Engineer: What surface does this antibody Fv cover on its target, the T6SS immunity protein Tdi1 C-terminal domain-containing protein from Sandaracinus amylolyticus?

Target: MSFRAYFARVTVSSDEILKDWRWLVGPSREVWRVTTWGDAMLRDRDGSIDLLDLSEGVLLRIGGSEADVERALERVEVQDEWLRASLVDRQARLGMRPGVDECLAYRVPPIFGAGFGPENVEVRPIVPHFAFTGQLMQQVKALPAGTQIARLTVDGNDPGTQAPKRPWWRFW

Starting design: VH: QVQLQQSGPELVRPGVSVKISCKGSGYLSNLLYAHWVKQSHAESLEWIGVIKASFNSINYNQKFKDKATMTVDISSSTAYLELARLTSEDSAIYYCARIIRFTGGLAYWGQGTLVTVSS VL: DIVMTQTPKFLLVSAGDKVTITCKASQSVGYDVTWYQQKPGQSPKLLIYYTDIRSAGVPDRFTGSGYGTDFTFTISTVQAEDLAVYFCQQYYNGSITFGGGTKVEIK

Predicted starting complex, target first:
């Protein structure tokens, strides 16, 4: 299967997607691709590409250009690492196929102690999902080492997401 | 693909310390999660702990909290495991393992460092 | 502390046989089980994560299943190259614990 099946169809702007991630990605990066798994590949001014991992709140350099990244994505192991292709395929077999401006997302963020398995995954709109996770990760990264996360508050939709009392750092 | 390169074998006397290094290259040069695992024999894997550089946190297996010290040097993409006050029970292969993105398992492993403690 | 009890400890099989390995967790770990293969002289290799997701490049003969406390790893048609020690691992509750390993030999 072409790796392009693992990119979301996006009509919303980079600024809408990244407004709550600028603390990590800076002012100059723009969205090149949103992945079906609800991550993003960002282009910097020099043409380099970074992967924004929403669930870990990290930015990973994956190539010097879009062409370099696409060449790497011809390999199945890279599709799995960068696009979560095996997980996307599993969710699709369970009937979870995101539409336009939608992605897969964790129902309860793993940092609140929920599992990482397919039962904790649903379809969500890209913009609210990126906004929520960006605010959440900004708060998490500001916490002292060893902090147990019981509850964090973010702007907008936090519609009853409550963590079990376990520290995210103690699991990974 | 890139690899995790560990320091070479150590033959040491009881009571001394040893410090093992693990260097990542390529996209593994991003030092996000560094795990250490002890293998005393072919059917024994024990998790020593994790240092999460991106979250400035360290979590030790309680069994190893007085034996092991994990550190990182982000600029060189190198993780370290120091083992103190060595005894013959510390003789083992020590692996570093890293993840770039959490997948529920340890995806990238170093080649292992044999530590032999002899009297 | 979550204990992973892995059985059997040893299997001697013929090529083409089905291999079944089980892990029992001392408390529920949901789907948070991973399986590793370690061939002689090599580092462990991740085969299966989230109970049943094969890592990229892992052959279809390797499968996993389970939920909660009972987990199964299967090699449907074992090959000579599958000679290894196999480990389960849980990652549920802030720590990693491994099963005791299963040595698979091919006669």
């Amino acid at each position: 299967m072409s790796f392009r099946a693992y990119f979301a169809r996006v009509t919303v702007s980079s600024d809408e997607i990244l407004k709550d991630w600028r603390w990590l990605v800076g002012p100059s990066r723009e969205v090149w691709r949103v992945t079906t798994w609800g991550d993003a590949m960002l282009r910097d001014r020099d043409g380099s590409i970074d992967l924004l991992d929403l669930s870990e709140g990290v930015l990973l350099r994956i190539g010097g250009s879009e062409a370099d990244v696409e060449r790497a994505l011809e390999r199945v192991e890279v599709q799995d690492e960068w696009l979560r292709a095996s997980l996307v395929d599993r969710q699709a077999r369970l009937g979870m196929r995101p539409g336009v401006d939608e992605c897969l997302a964790y129902r309860v963020p793993p940092i609140f102690g929920a599992g990482f398995g397919p039962e904790n995954v649903e379809v969500r709109p890209i913009v609210p999902h990126f906004a929520f996770t960006g605010q959440l990760m900004q708060q998490v990264k500001a916490l002292p080492a060893g902090t147990q996360i019981a509850r964090l508050t973010v702007d907008g939709n936090d519609p009853g997401t409550q963590a079990p009392k376990r520290p995210w750092w103690r699991f990974w | 693909q890139v690899q995790l390169q560990q320091s070479g074998p150590e033959l040491v006397r009881p009571g001394v310390s040893v410090k093992i290094s693990c260097k990542g290259s390529g996209y593994l040069s991003n030092l996000l999660y560094a795990h250490w695992v002890k293998q005393s024999h072919a059917e024994s894997l024990e998790w020593i702990g994790v240092i999460k550089a991106s979250f400035n946190s360290i979590n030790y297996n309680q069994k190893f909290k007085d034996k092991a010290t994990m550190t990182v040097d982000i600029s060189s993409s190198t993780a370290y495991l120091e083992l103190a006050r060595l005894t013959s029970e510390d003789s083992a292969i020590y692996y570093c393992a890293r993840i770039i993105r959490f997948t529920g398992g340890l995806a990238y492993w170093g080649q292992g460092t044999l530590v032999t403690v002899s009297s | 502390d979550i204990v992973m009890t892995q059985t059997p400890k040893f299997l001697l099989v013929s090529a083409g046989d089905k291999v079944t390995i089980t892990c029992k967790a001392s408390q529920s770990v949901g789907y948070d089980v991973t399986w590793y293969q370690q061939k002689p002289g090599q580092s462990p290799k991740l085969l299966i994560y989230y109970t049943d997701i094969r890592s990229a490049g892992v052959p279809d003969r390797f499968t996993g299943s389970g939920y909660g406390t009972d987990f199964t790893f299967t090699i449907s048609t074992v090959q000579a190259e599958d000679l290894a020690v196999y480990f389960c691992q849980q990652y549920y509750n802030g720590s990693i614990t491994f099963g005791g390993g299963t040595k698979v030999e091919i006669k």

Analyst: It covers acidic strand and loop residues, neighboring helices and a tryptophan-rich tail. All structures and binding changes here are computed, not measured. Numbering is sequential along each chain; HC and LC mark the binder's heavy and light chains, and unmarked residues are the target's.

Engineer: Evaluate the effect on affinity of LC Tyr31→Asn, Tyr50→Met, Asp52→Trp and Arg54→His.

Analyst: Predicted affinity falls sharply, and no reliable pose emerges. Originally, LC Tyr31 rests on Glu119, LC Tyr50 covers Leu87 and Phe116, and LC Asp52 pairs with Arg90. Losing both rings and the acid probably undermines this edge.

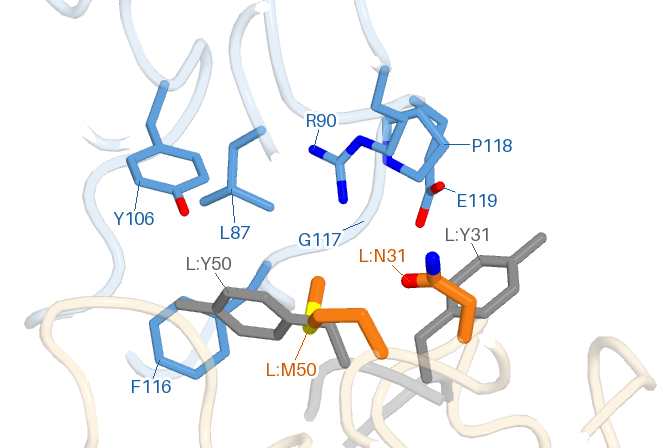
LC Tyr50→Met and Tyr31→Asn near Leu87, Phe116 and Glu119, with old side chains gray, new ones orange and target residues blue. Here and below, any dashes link polar atoms that lie close in one sampled model; the description keeps to bonds found in a majority of the models.

Engineer: Explain what HC Phe55→Tyr and Arg101→Tyr, with LC Gly94→Val, do to binding.

Analyst: They severely impair predicted binding, leaving the pose uncertain. HC Arg101, in CDR-H3, bridges to Asp39 and Asp53, which neutral tyrosine cannot do. That is the likeliest cause, though HC Phe55 also contacts Glu56 and Lys141.

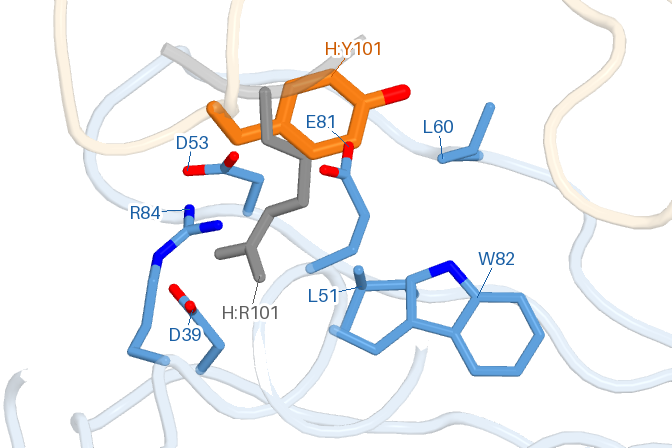
HC Arg101→Tyr beside Asp39, Asp53 and Glu81.

Engineer: Do HC Ile100→Leu, LC Ile53→Val and LC Gly94→Asn make it stick better?

Analyst: Yes, predicted binding improves, making this the current lead. HC Leu100 settles against Asp80 and Glu81, whereas isoleucine only grazed Glu81. In CDR-L2, the smaller LC Val53 adds Ser86 and Leu87 to the Arg90 contact. As the pose shifts, HC Arg101 gains a salt bridge to Glu81. No single replacement can take credit.

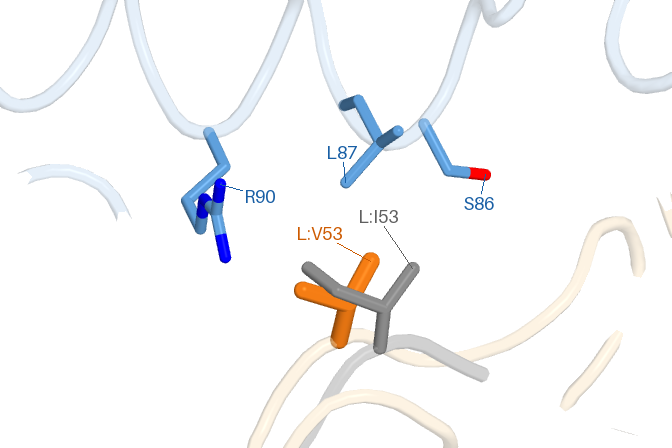
LC Ile53→Val beside Ser86, Leu87 and Arg90.

Engineer: Evaluate HC Tyr27→Leu, Arg98→His, Ile99→Asn and Arg101→His.

Analyst: Predicted affinity decreases. Both arginines lose their salt bridges to Glu81, and HC His101 contacts Arg84 instead of Asp39 and Asp53. Shorter and mostly neutral, histidine seems a poor partner for these acids. HC Leu27 also gives up Val78.

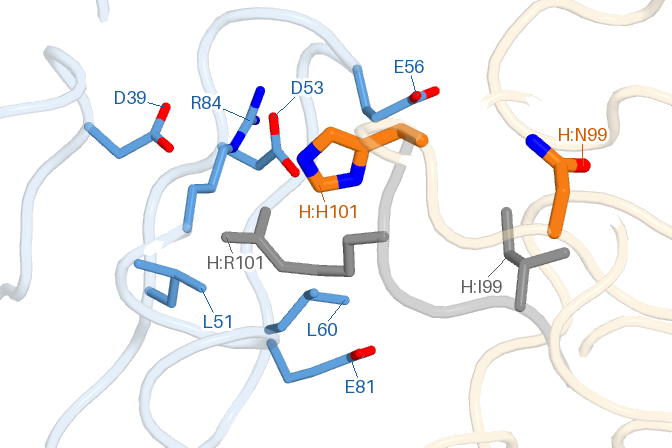
HC Arg101→His and Ile99→Asn near Asp39, Asp53 and Arg84.

Engineer: What do HC Ser29→Asn and LC Val53→Ile, Ser95→Thr and Ile96→Val do?

Analyst: They impair modelled binding. Restoring LC Ile53 drops the Ser86 contact, and the shifted pose breaks LC Arg54's backbone hydrogen bond there. The other replaced positions make no lasting contact, suggesting isoleucine's extra bulk matters.

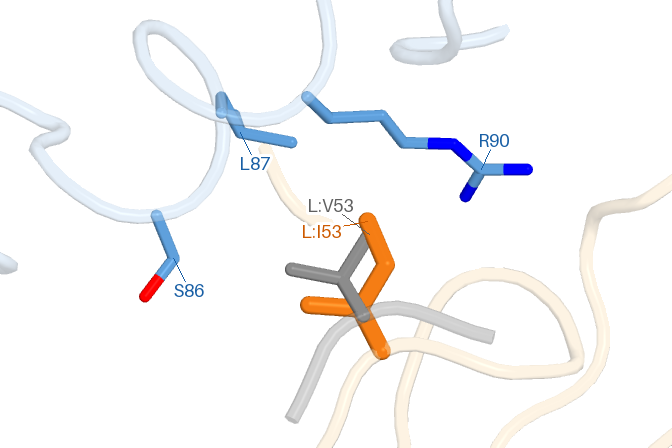
LC Val53→Ile beside Ser86, Leu87 and Arg90.

Engineer: Does it stick better with HC Tyr27→Glu and Asn56→Ser, plus LC Val53→Ala and Tyr92→Asp?

Analyst: No, predicted binding is much worse. HC Glu27 gains a salt bridge to Arg75 but abandons Val78 and Glu81, while LC Ala53 merely brushes Arg90. The new charge pair apparently cannot offset the lost packing.

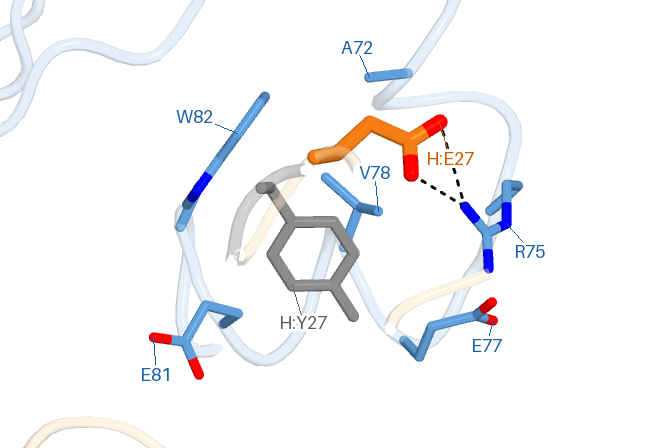
HC Tyr27→Glu near Arg75, Val78 and Trp82.

Engineer: Evaluate HC Leu32→Phe, HC Leu100→Tyr and LC Arg54→Lys.

Analyst: Expected affinity drops. HC Tyr100 reaches Leu60 and Trp82 but leaves Asp80, and HC Arg101 loses its Glu81 bridge. LC Lys54 lacks the backbone hydrogen bond to Ser86. The larger rings may displace their neighbors.

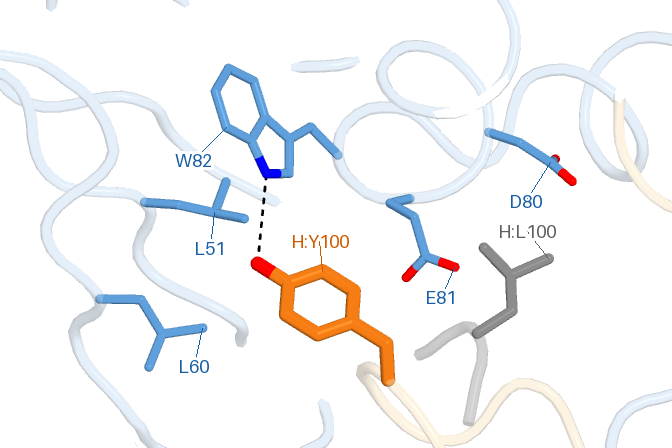
HC Leu100→Tyr near Leu60, Glu81 and Trp82.

Engineer: Explain the effect of HC Tyr33→His and Thr103→Ser, with LC Gly30→Asp and Tyr91→Phe.

Analyst: They enhance predicted binding, and all join the current lead. HC His33 surrenders tyrosine's hydrogen bond to Glu56, but LC Asp30 in CDR-L1 forms a new salt bridge with Arg166. HC Ile99 and Phe102 now lean on Trp172, so a better grip on the tail may explain it.

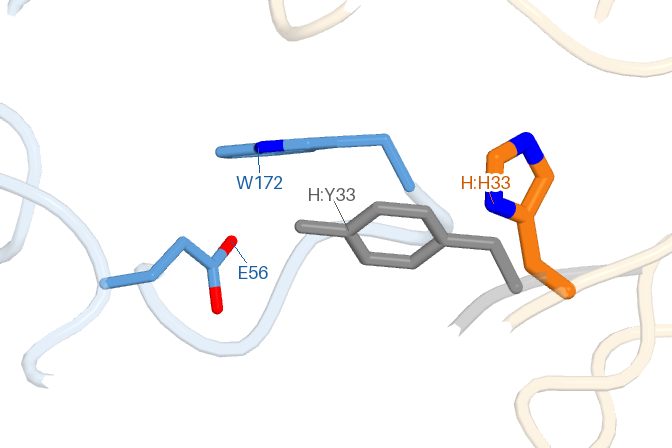
HC Tyr33→His beside Glu56 and Trp172.

Engineer: Do HC Asn59→Met, Leu100→Tyr and Arg101→Asn help it stick?

Analyst: No, modelled binding becomes far worse. HC Met59 lies against Trp169 and HC Tyr100 adds backbone hydrogen bonds at Asp80 and Glu81, but HC Asn101 forfeits the Asp39 and Asp53 bridges. Neutral hydrogen bonds seem no substitute for that charge.

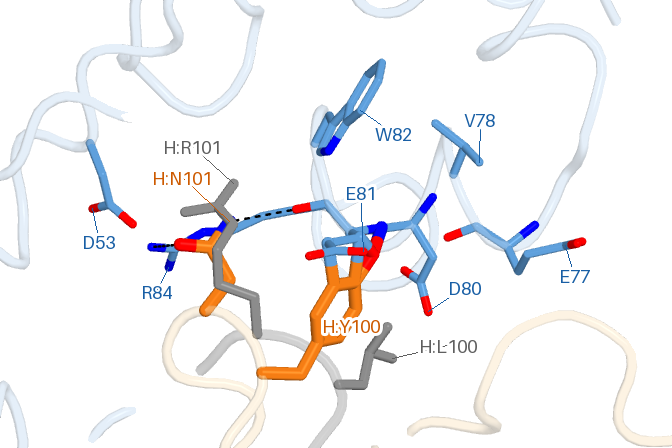
HC Arg101→Asn and Leu100→Tyr near Asp53, Glu81 and Arg84.

Engineer: Evaluate HC Leu100→Ile with LC Asp32→Asn, Tyr49→Gly and Ile96→Leu.

Analyst: Predicted affinity declines. HC Ile100 lets go of Asp80 and Glu81, LC Asn32 loses aspartate's salt bridge to Arg166, and glycine at framework position LC 49 no longer covers Leu87. Any of these could contribute.

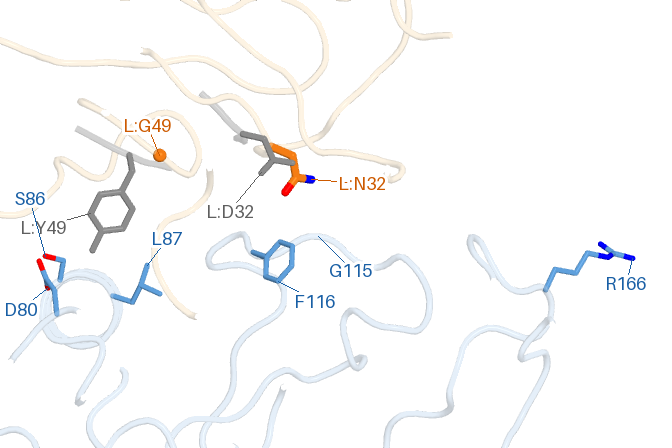
LC Asp32→Asn and Tyr49→Gly near Leu87, Phe116 and Arg166.

Engineer: What do LC Tyr49→Val, Tyr50→Trp and Phe91→Met do to binding?

Analyst: They greatly weaken it in the prediction. LC Val49 loses Leu87. LC Trp50 picks that residue up but lacks tyrosine's hydrogen bond to the Phe116 backbone, and HC Phe102 leaves Asp53 and Arg84. Greater hydrophobicity alone does not appear sufficient.

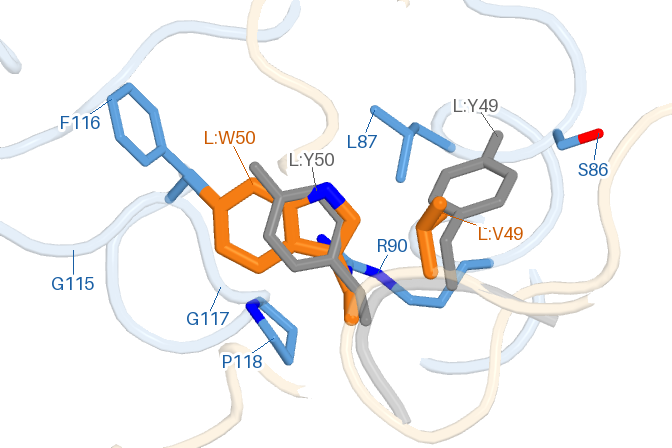
LC Tyr50→Trp and Tyr49→Val near Leu87 and Phe116.

Engineer: Does it stick better with HC Phe55→Ser and Tyr108→Ile, plus LC Asp32→Arg and Val53→Leu?

Analyst: No, predicted binding is far worse, with no trustworthy pose. HC Ile108 cannot keep tyrosine's hydrogen bond to Glu81, and LC Arg32 may repel Arg166, aspartate's former partner. LC Leu53 might also crowd valine's site.

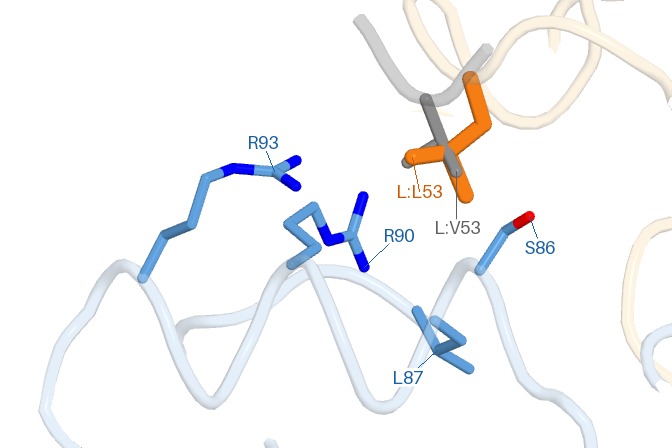
LC Val53→Leu near Ser86, Leu87 and Arg90.

Engineer: Evaluate HC Lys52→Ser, LC Asn93→Ser and LC Ile96→Lys.

Analyst: Predicted affinity increases, and this becomes the current lead. HC Ser52 sheds lysine's contacts with Glu56 and the tail, yet HC His33 now hydrogen-bonds to Glu56 and HC His35 to the Trp172 backbone. In CDR-L3, LC Lys96 bonds to the Arg170 backbone, where isoleucine had no steady contact. Shortening HC 52 may make room for this arrangement.

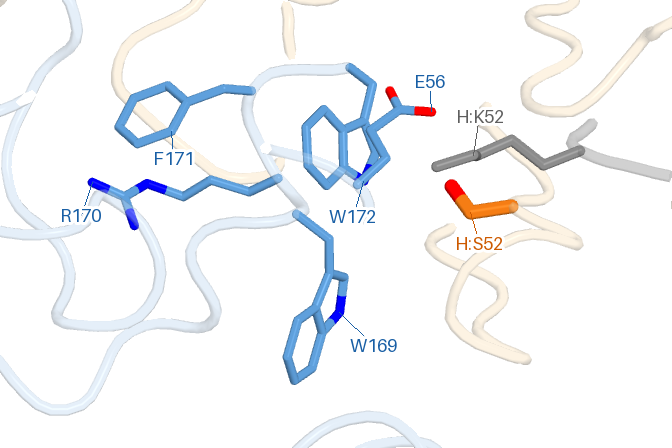
HC Lys52→Ser near Glu56, Arg170 and Trp172.

Engineer: Explain the effect of LC Val53→Thr, Ser93→Gln and Lys96→Leu.

Analyst: They impair predicted binding. LC Leu96 trades the Arg170 hydrogen bond for contact with Trp169, and polar LC Thr53 only skims Ser86 and Arg90. HC Arg101 also loses its Asp39 bridge, which the local contacts do not explain.

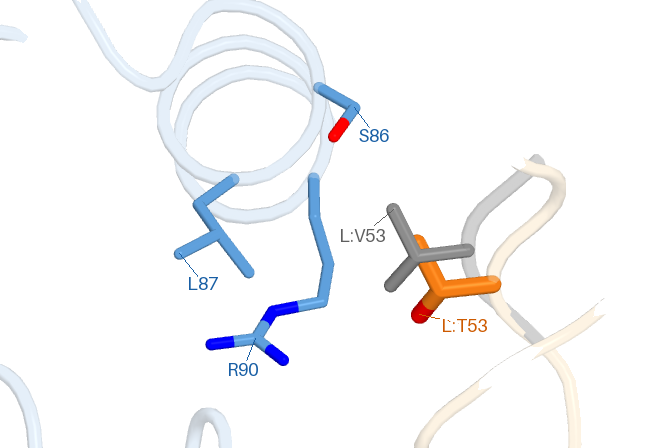
LC Val53→Thr beside Ser86, Leu87 and Arg90.

Engineer: Which design is best overall?

Analyst: The one carrying the replacements from the third, eighth and thirteenth trials. It is predicted to bind far better than the start, with a moderately confident interface.

Final design: VH: QVQLQQSGPELVRPGVSVKISCKGSGYLSNLLHAHWVKQSHAESLEWIGVISASFNSINYNQKFKDKATMTVDISSSTAYLELARLTSEDSAIYYCARILRFSGGLAYWGQGTLVTVSS VL: DIVMTQTPKFLLVSAGDKVTITCKASQSVDYDVTWYQQKPGQSPKLLIYYTDVRSAGVPDRFTGSGYGTDFTFTISTVQAEDLAVYFCQQFYSNSKTFGGGTKVEIK

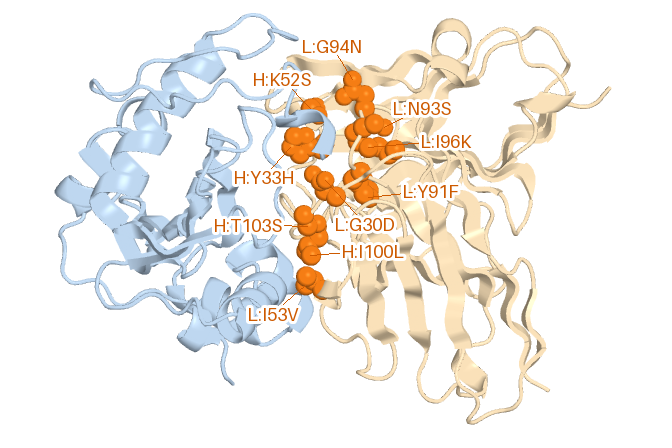
The final complex, with the target pale blue, the binder pale orange and changed side chains as orange spheres.

Engineer: What does this target want from a binder?

Analyst: The predictions favor arginine at HC 101 against Asp39 and Asp53, with HC Tyr27, Arg98, Leu100 and Tyr108 surrounding Glu81. They favor tyrosines at LC 49 and 50 over Leu87 and Phe116, aspartate at LC 52 for Arg90, and compact, nonpolar valine at LC 53. The tail suits aromatic packing from HC Phe55 and hydrogen bonds from HC His35 and LC Lys96, while HC His33 engages Glu56.

Because replacements come in groups, individual preferences remain inferences. Still, the predictions argue against neutralizing HC 101, removing those tyrosines, resizing LC 53 or placing positive charge at LC 32.